The surface this binder covers is made of helices and the loops beside them, with hydrophobic side chains set among glutamines, arginines and exposed backbone. It belongs to a DUF6415 family natural product biosynthesis protein from Streptomyces.

Target sequence: MTSTPPEAAATQGPDVPPDGDQRPVDVETIRASIAEAHRLRGLAATDAELLDVTAALRGHIAVLLPDVQAATDELWHGSLEWSRRSGRLSGIRAQCDQKVGAGKLASYVQVNQLQRDCEWLLTDYEARQK

The starting design is an 83-residue minibinder: MKLEELIAETFKQAKLHARPGERAALEVNTDEKGNVTISVAAFDEEDEMTASSKFPVPKGASDEAVDAVHEKMLREIGGFKEQ

This is the structural model for those sequences.
Amino acid sequence: MTSTPPEAAATQGPDVPPDGDQRPVDVETIRASIAEAHRLRGLAATDAELLDVTAALRGHIAVLLPDVQAATDELWHGSLEWSRRSGRLSGIRAQCDQKVGAGKLASYVQVNQLQRDCEWLLTDYEARQK
Amino acid sequence: MKLEELIAETFKQAKLHARPGERAALEVNTDEKGNVTISVAAFDEEDEMTASSKFPVPKGASDEAVDAVHEKMLREIGGFKEQ
């Protein structure tokens, strides 16, 4: 039995330039979407409102997730903190990719879960800004 | 445990962990591939949702996989009053 040598991913680029003082994350817009999700807990939302806030929260999660994942990857991979954070991030990816059925309760629950995930990510992002 | 048992237990636990005067609601949906999602929430007297969770169960999940979802359900619904 012979093994095929792996194709080397020749470019390991550890020197991705930092953003410096650039802050591409629009925290105020993310907070507005979180606030809108809170408002919709009252069950008077239209389908259009639910769809709009769902799309916005997914977009915000997509912006925040790489930053929080990178910070998590810096932790010791044997630590409980790394394990807990990695599990949370995996759940957020799965939830964000999940297509939920057309039920009305399912739609409100999805918005609430996205809001909580988005807020968790934002809090972590902000805690690391100084 | 069986999926139908998980569904019933989820609703029982939501009722137990809702605050006094709140009501619980449960919705179960399947997707086109047969995967199940259990959505559950508590609402206050003004019909504002105060707590919620969802539990996906893949098509054909073994009894052991459903037991794992049951353990997650107990932890998450047990925290409803803290949401």
């Amino acid at each position: 039995m012979t093994s095929t040598p792996p194709e080397a991913a020749a470019t390991q680029g550890p020197d991705v330039p930092p953003d410096g003082d650039q802050r591409p994350v629009d925290v105020e817009t993310i907070r507005a979407s979180i606030a809108e999700a809170h408002r919709l807990r009252g069950l008077a939302a239209t389908d259009a409102e639910l769809l709009d806030v769902t799309a916005a929260l997914r977009g915000h999660i997509a912006v925040l997730l790489p930053d929080v994942q990178a910070a998590t990857d810096e932790l010791w991979h044997g630590s409980l903190e790394w394990s807990r954070r990695s599990g949370r991030l995996s759940g957020i990816r799965a939830q964000c990719d999940q297509k939920v059925g057309a039920g009305k309760l399912a739609s409100y629950v999805q918005v609430n879960q996205l809001q909580r995930d988005c807020e968790w990510l934002l809090t972590d992002y902000e805690a690391r800004q100084k | 445990m069986k999926l139908e048992e998980l569904i019933a237990e989820t609703f029982k636990q939501a009722k137990l962990h809702a605050r006094p005067g709140e009501r619980a609601a449960l919705e179960v949906n399947t997707d086109e591939k047969g995967n199940v999602t259990i959505s559950v929430a508590a609402f206050d007297e003004e019909d504002e949702m105060t707590a919620s969770s969802k539990f996906p169960v893949p098509k054909g999940a073994s009894d052991e996989a459903v037991d794992a979802v049951h353990e997650k359900m107990l932890r998450e619904i047990g925290g409803f009053k803290e949401q």

Every structure here, and every call on whether a change helps, hurts or preserves binding, comes from computation rather than measurement. Substitutions are always in the binder, and each mutant is built on, and compared with, the best design so far.

Imagine a binder that differs from the start only by A25→L + E27→Q, both in strand 1. A25 grazes target L105, while E27 rests against target G103 and L105 and hydrogen-bonds to the backbone of L105 and A106. How would its affinity compare?

Result: Far lower predicted affinity. The mutant cannot be placed reliably on the target, so there are no new contacts to read. Glutamine may suit that backbone less well than charged glutamate, or leucine may crowd target L105.

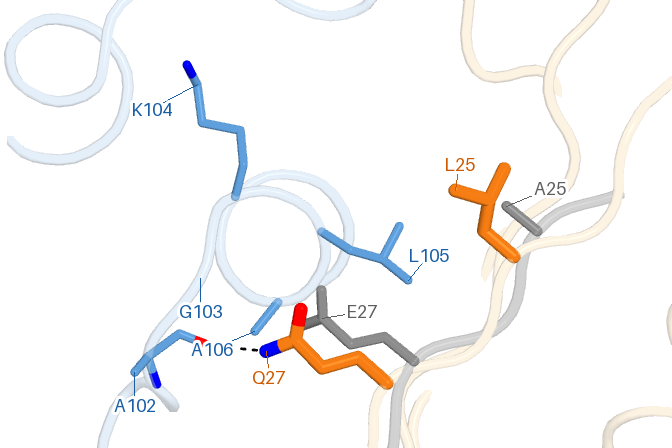
E27→Q and A25→L near target G103, L105 and A106, with old side chains in gray, new ones in orange and target residues in blue. Throughout, dashed lines are the polar contacts of just the one model drawn; the text counts only contacts that most of the models share.

Is N29→E + S39→Y + D47→N + S53→A expected to increase affinity? In strand 2, S39 lies against target A106 and V109. The others make only glancing contact: N29 (strand 1) with target G103 and A106, D47 (a loop) with target R41 through L43, and S53 (strand 3) with target V109.

Result: Yes, an increase is expected, and all four are carried forward. E29 settles against target G101 and A102, hydrogen-bonding to the backbone of A102 and G103. Y39 covers target L105, A106, V109 and Q110 and hydrogen-bonds to Q98 and Q110. N47 forms a backbone-to-backbone bond with target L43, while A53 stays marginal. Broader coverage probably helps, though no single substitution can claim the gain.

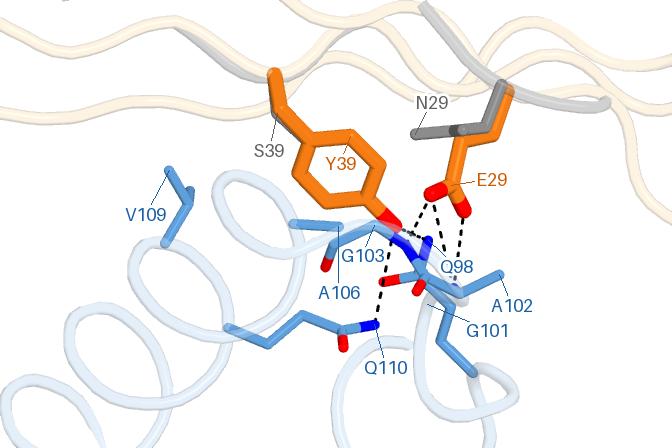
S39→Y and N29→E with target Q98, G101 to G103, A106, V109 and Q110.

Does K54→N reduce affinity? This strand 3 lysine hydrogen-bonds to target Q98 and leans on target Q113.

Result: No, predicted affinity increases, and N54 is kept. It hydrogen-bonds to both Q95 and Q98 of the target, while binder Y39 gives up its bond to Q98. A short amide, able to donate and accept hydrogen bonds, seems well matched to these glutamines.

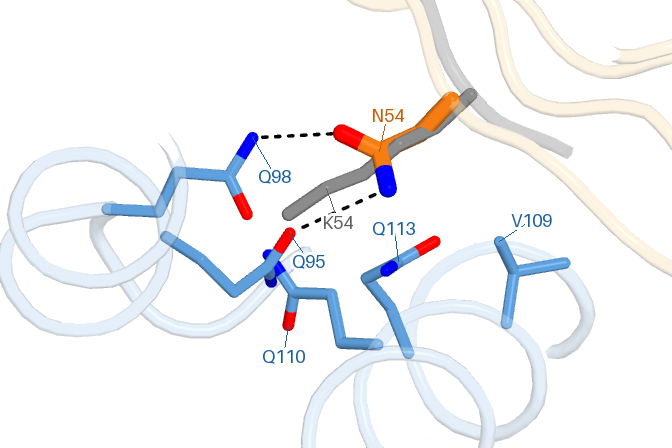
K54→N among target Q95, Q98 and Q113.

Is K81→P something I'd regret ordering? K81 sits in helix 2 and has no lasting contact with the target.

Result: Not really; predicted binding is about the same, and K81 stays. Proline makes no steady contact either. It often disrupts helices, but so near the chain's end there may be little to disrupt.

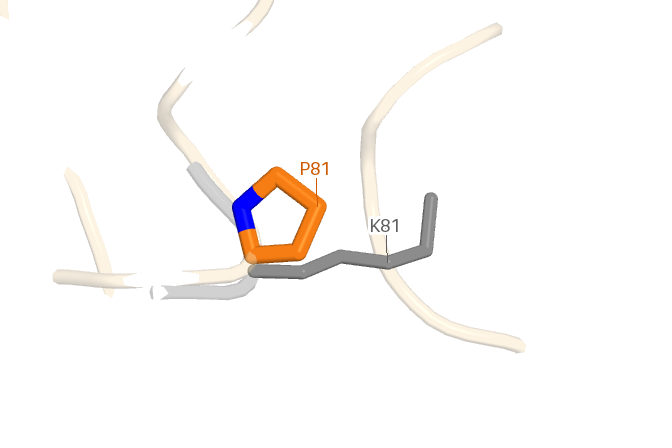
K81→P, with no target residue close enough to draw.

What's the verdict on N54→T, which replaces the strand 3 asparagine bridging target Q95 and Q98?

Result: Predicted to be detrimental. Threonine only brushes target Q98 and V109, and the hydrogen bonds disappear. Being small and polar is apparently not enough, perhaps because the hydroxyl lacks the amide's reach.

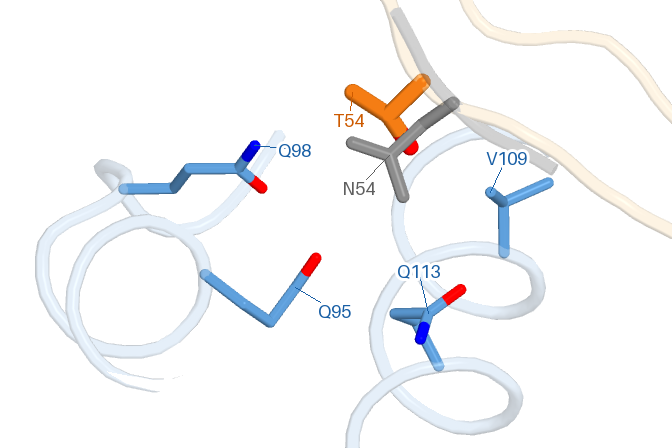
N54→T beside target Q95, Q98 and V109.

Picture the best design so far with just M49→T. This loop methionine nestles against target R41, Y108 and N112, and its backbone hydrogen-bonds to that of R41. How would affinity compare?

Result: Lower, by prediction. T49 keeps the backbone bond and adds a hydrogen bond to target N112, but the packing is gone. Even a new salt bridge from binder E48 to target R41 fails to compensate, which suggests that this site needs hydrophobic filling.

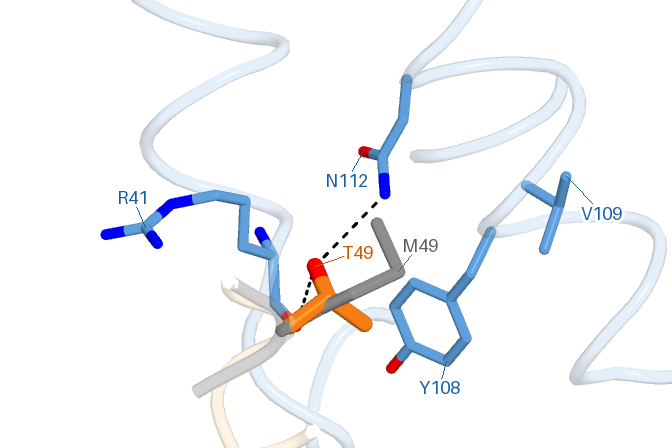
M49→T with target R41, Y108, V109 and N112.

Should E32→N + M49→Y + S52→L + N54→S increase affinity? In the loops, E32 forms a salt bridge with target K99, and M49 fits against target R41, Y108 and N112. In strand 3, S52 touches target V109 and hydrogen-bonds to N112, while N54 bonds to target Q95 and Q98.

Result: No; a large decrease is expected. The salt bridge goes, and Y49 still meets target R41 and Y108 but not N112. L52 and S54 both touch target V109 without their predecessors' hydrogen bonds. Lost polar contacts are a plausible cause, but the blame cannot be apportioned.

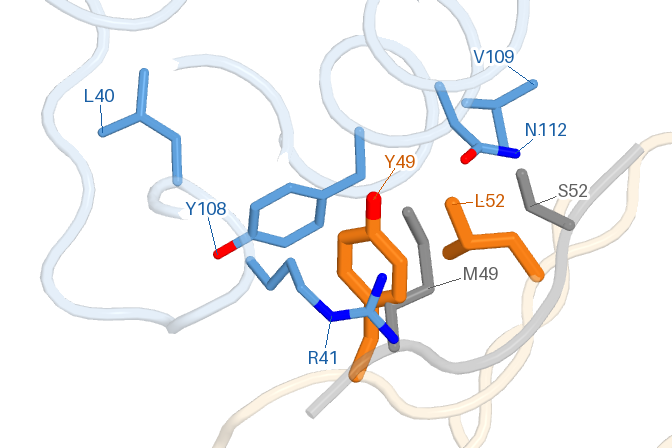
M49→Y and S52→L near target R41, Y108, V109 and N112.

Does E27→R + Y39→M + F43→Y + E48→D reduce affinity? E27 in strand 1 bonds to the backbone of target A106. In strand 2, Y39 covers target A106, V109 and Q110, and F43 meets target L43 and L105. Loop residue E48 lies along target R41.

Result: Yes, predicted affinity falls steeply, and no dependable binding arrangement emerges. One suspect is the charge reversal at binder position 27, since an arginine side chain cannot accept hydrogen bonds from backbone as glutamate can.

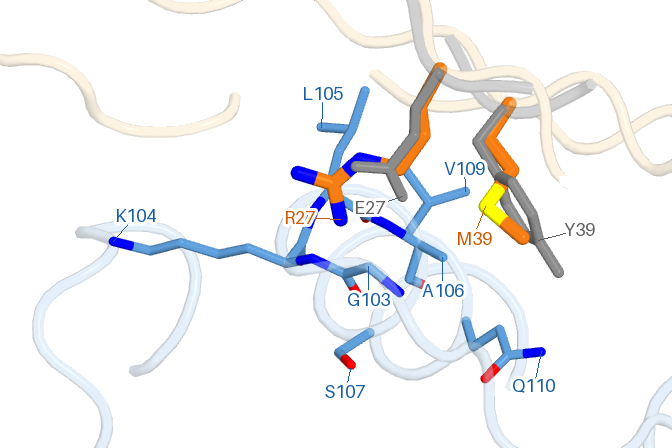
Y39→M and E27→R laid onto the earlier design's pose, near target L105, A106, V109 and Q110.

Would I regret ordering Y39→V + E48→N + T50→W + Q83→Y? Y39 spans target A106, V109 and Q110 from strand 2. Target R41 is met by loop residue E48 and, faintly, by T50 in strand 3. The terminal Q83 rests on target R116.

Result: Probably; computed binding gets far worse. The modelled complex is too uncertain for contacts to explain why. Valine may cover too little of the target helix, or tryptophan may be too bulky for its spot.

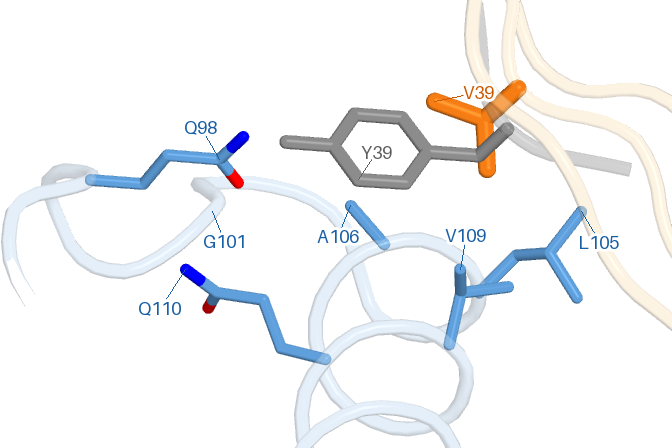
Y39→V with target A106, V109 and Q110.

And the verdict on Y39→S + M49→I? The first removes the strand 2 ring from target A106, V109 and Q110. The second replaces the loop methionine lying against target R41, Y108 and N112.

Result: Strongly detrimental in the prediction. S39 reaches only target L105 and A106, while I49 contacts target R41 and L43 and leaves Y108 and N112. Both retreat from the same target helix, which probably accounts for the drop.

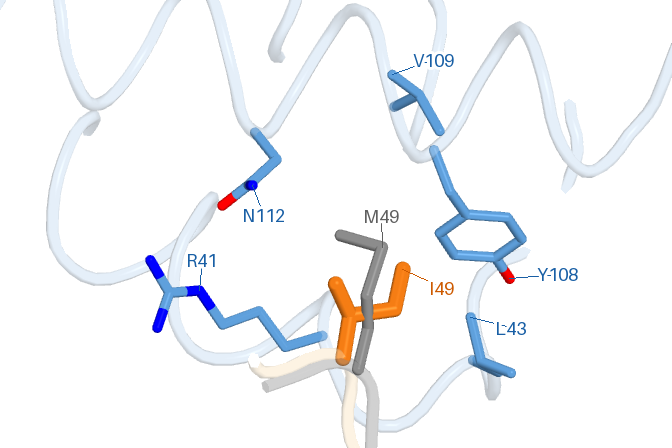
M49→I among target R41, L43, Y108 and N112.

Suppose the only changes are E48→I + M49→L. These loop neighbours both lean on target R41, and M49 also reaches target Y108 and N112. Where would affinity land?

Result: Higher, by prediction, and both are carried forward. L49 preserves methionine's contacts, backbone bond included, and I48 still lies along target R41. Binder A25 and N47 now pack against target L105 and L43, respectively. Leucine may fill the same space with less flexibility, and isoleucine may suit arginine's hydrocarbon stem, but neither is tested alone.

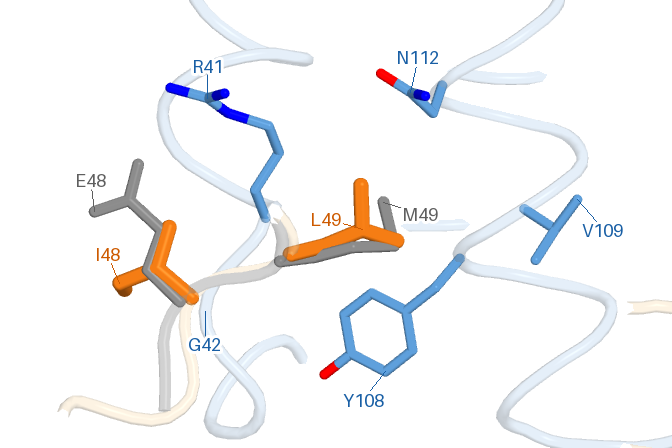
M49→L and E48→I beside target R41, Y108 and N112.

Is V66→I + A68→R expected to raise affinity? Both positions are in helix 2, and neither holds a contact with the target.

Result: No; little change is expected, and the pair is left behind. The new side chains do not engage the target either, presumably why their added bulk and charge matter so little.

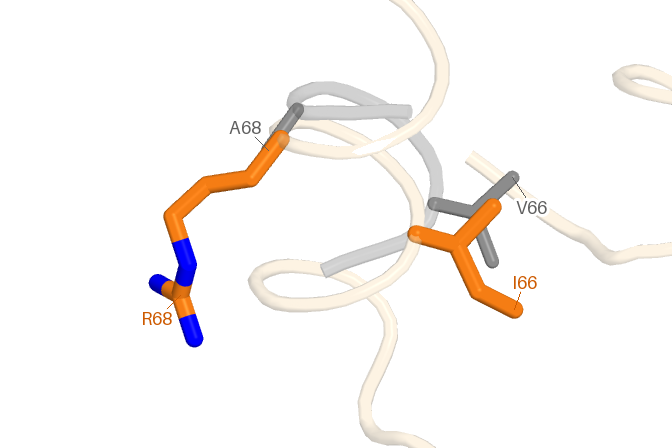
V66→I and A68→R, with no target residue near enough to show.

Does E29→L weaken binding? From strand 1, E29 lies against target G101 and A102 and hydrogen-bonds to the backbone of A102 and G103.

Result: No, predicted affinity seems steady, though E29 is retained. Leucine touches target G101 without those hydrogen bonds, and binder Y39 loses its bond to target Q110. These bonds may add little net benefit, perhaps because water is an equally good partner.

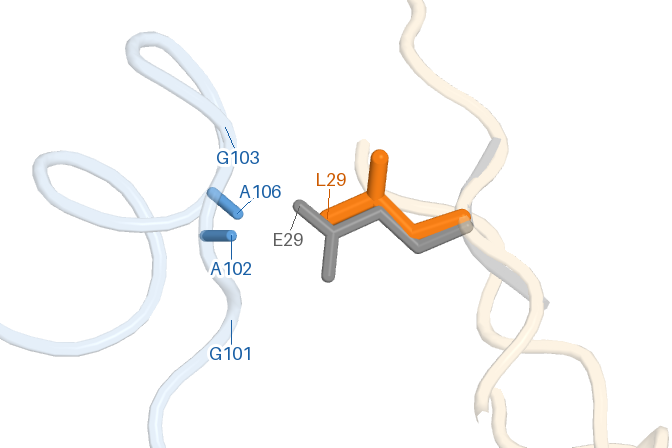
E29→L next to target G101, A102 and G103.

Is Y39→I + A41→F an order I'd regret? Both are in strand 2, where Y39 contacts target A106, V109 and Q110, and A41 just skims target L105 and V109.

Result: Probably; predicted binding is far worse, with no trustworthy placement on the target. Phenylalanine may not fit where alanine sat, and isoleucine may be a poor stand-in for tyrosine's broad ring.

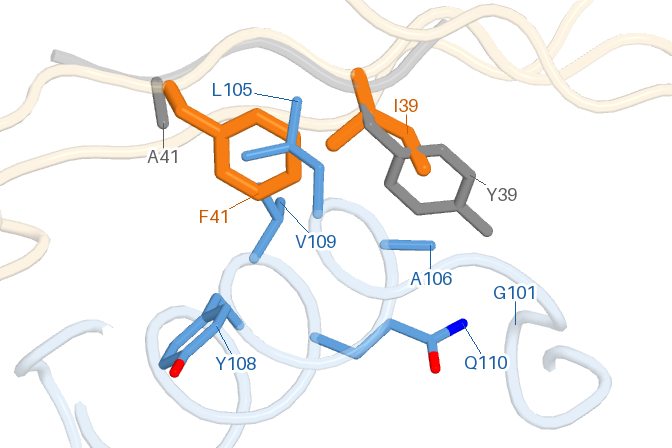
Y39→I and A41→F laid onto the earlier design's pose, near target L105, A106, V109 and Q110.

What's the verdict on E32→P + N47→D + L49→I + Q83→E, all in loops? E32 pairs with target K99, N47 with target L43, and L49 with target R41, Y108 and N112. Q83 hydrogen-bonds to target N112 and rests on R116.

Result: Predicted to be highly detrimental. P32 loses the salt bridge, E83 loses steady contact, and I49 no longer packs against target N112, while D47 keeps asparagine's contacts. The losses may add up, and isoleucine again looks like an awkward shape for position 49.

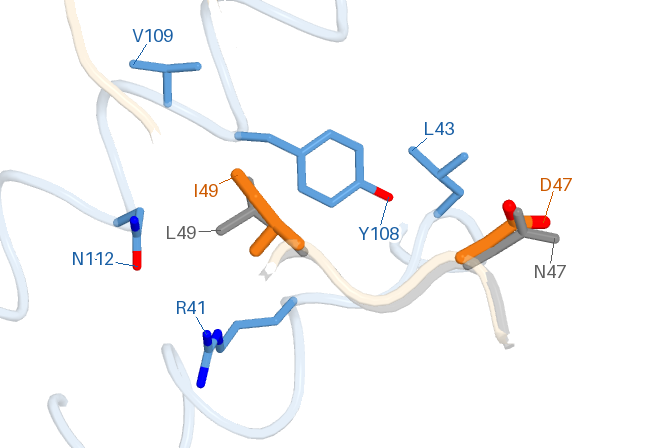
L49→I and N47→D with target R41, L43, Y108 and N112.

Imagine changing only L74→K, at a helix 2 position with no regular target contact. How would affinity compare?

Result: Predicted affinity is comparable, and L74 stays. Lysine also remains off the interface, which likely explains the indifference, although this says little about the binder's own stability.

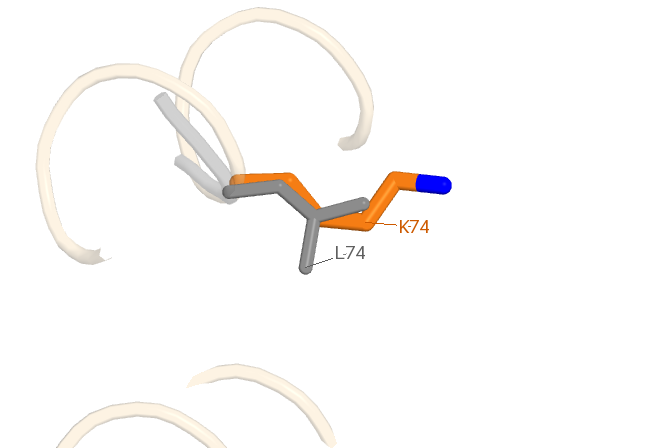
L74→K, with no target residue within drawing range.

Should we expect higher affinity from E29→W + N54→Y? E29 in strand 1 bonds to the backbone of target A102 and G103, and N54 in strand 3 to target Q95 and Q98.

Result: No; a decrease is expected. W29 lies on target V100 and G101. Y54 spreads over target Q95, Q98, V109 and Q113 but hydrogen-bonds only to Q98, and binder Y39 trades target Q110 for G101. The big rings may disturb the existing fit more than they add to it.

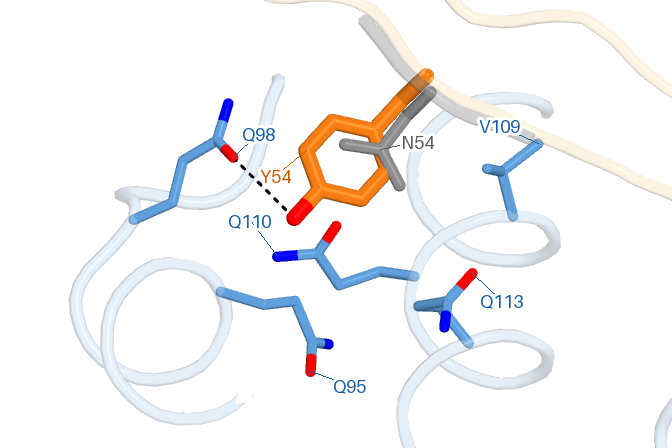
N54→Y among target Q95, Q98, V109 and Q113.

Does E32→P + F43→E reduce affinity? Loop residue E32 makes the salt bridge to target K99, and F43 in strand 2 sits against target L43 and L105.

Result: Yes, predicted affinity decreases. P32 has no stable contact, and E43 merely grazes target L105. A carboxylate is probably a poor partner for leucines, though the missing salt bridge could also contribute.

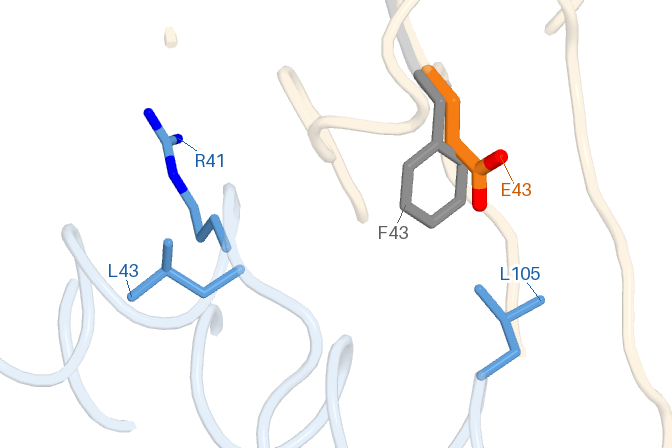
F43→E near target R41, L43 and L105.

The best design overall carries N29→E + S39→Y + D47→N + E48→I + M49→L + S53→A + K54→N and is predicted to bind far better than the start.

Final sequence: MKLEELIAETFKQAKLHARPGERAALEVETDEKGNVTIYVAAFDEENILTASANFPVPKGASDEAVDAVHEKMLREIGGFKEQ

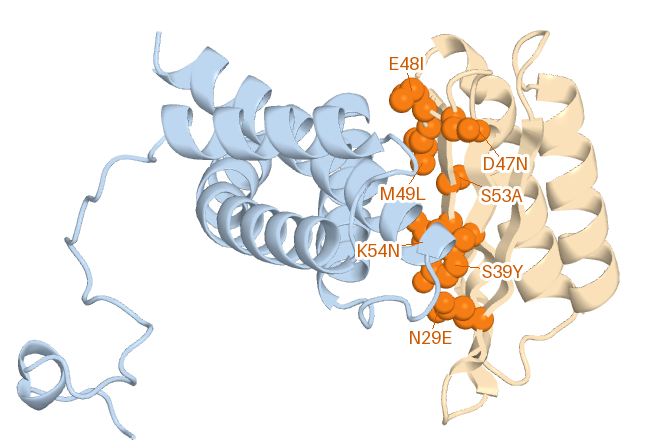
The final complex, with the target in pale blue, the binder in pale orange and side chains that differ from the start as orange spheres.

So what does this target want? The clearest predictions concern binder positions 49 and 54, each of which is changed alone. They favor leucine or methionine at 49, reaching target R41, Y108 and N112 together, and asparagine at 54, bonding to both target Q95 and Q98.

On the weaker evidence of combined substitutions, the predictions favor tyrosine at 39 over target A106, V109 and Q110, phenylalanine at 43 against target L43 and L105, and glutamate at 27 facing the backbone of target A106. Binder N47 and I48 follow the target's R41 to L43 stretch, while binder E32, S52 and Q83 supply polar contacts to target K99 and N112. Position 29 accepts glutamate or leucine, and the helix 2 substitutions tried make little difference.

The predictions argue against threonine at 49 or 54. More tentatively, they also argue against isoleucine at 49, losing the ring at 39, putting charge at 43, replacing E27 and enlarging the binder's alanines at 25 and 41.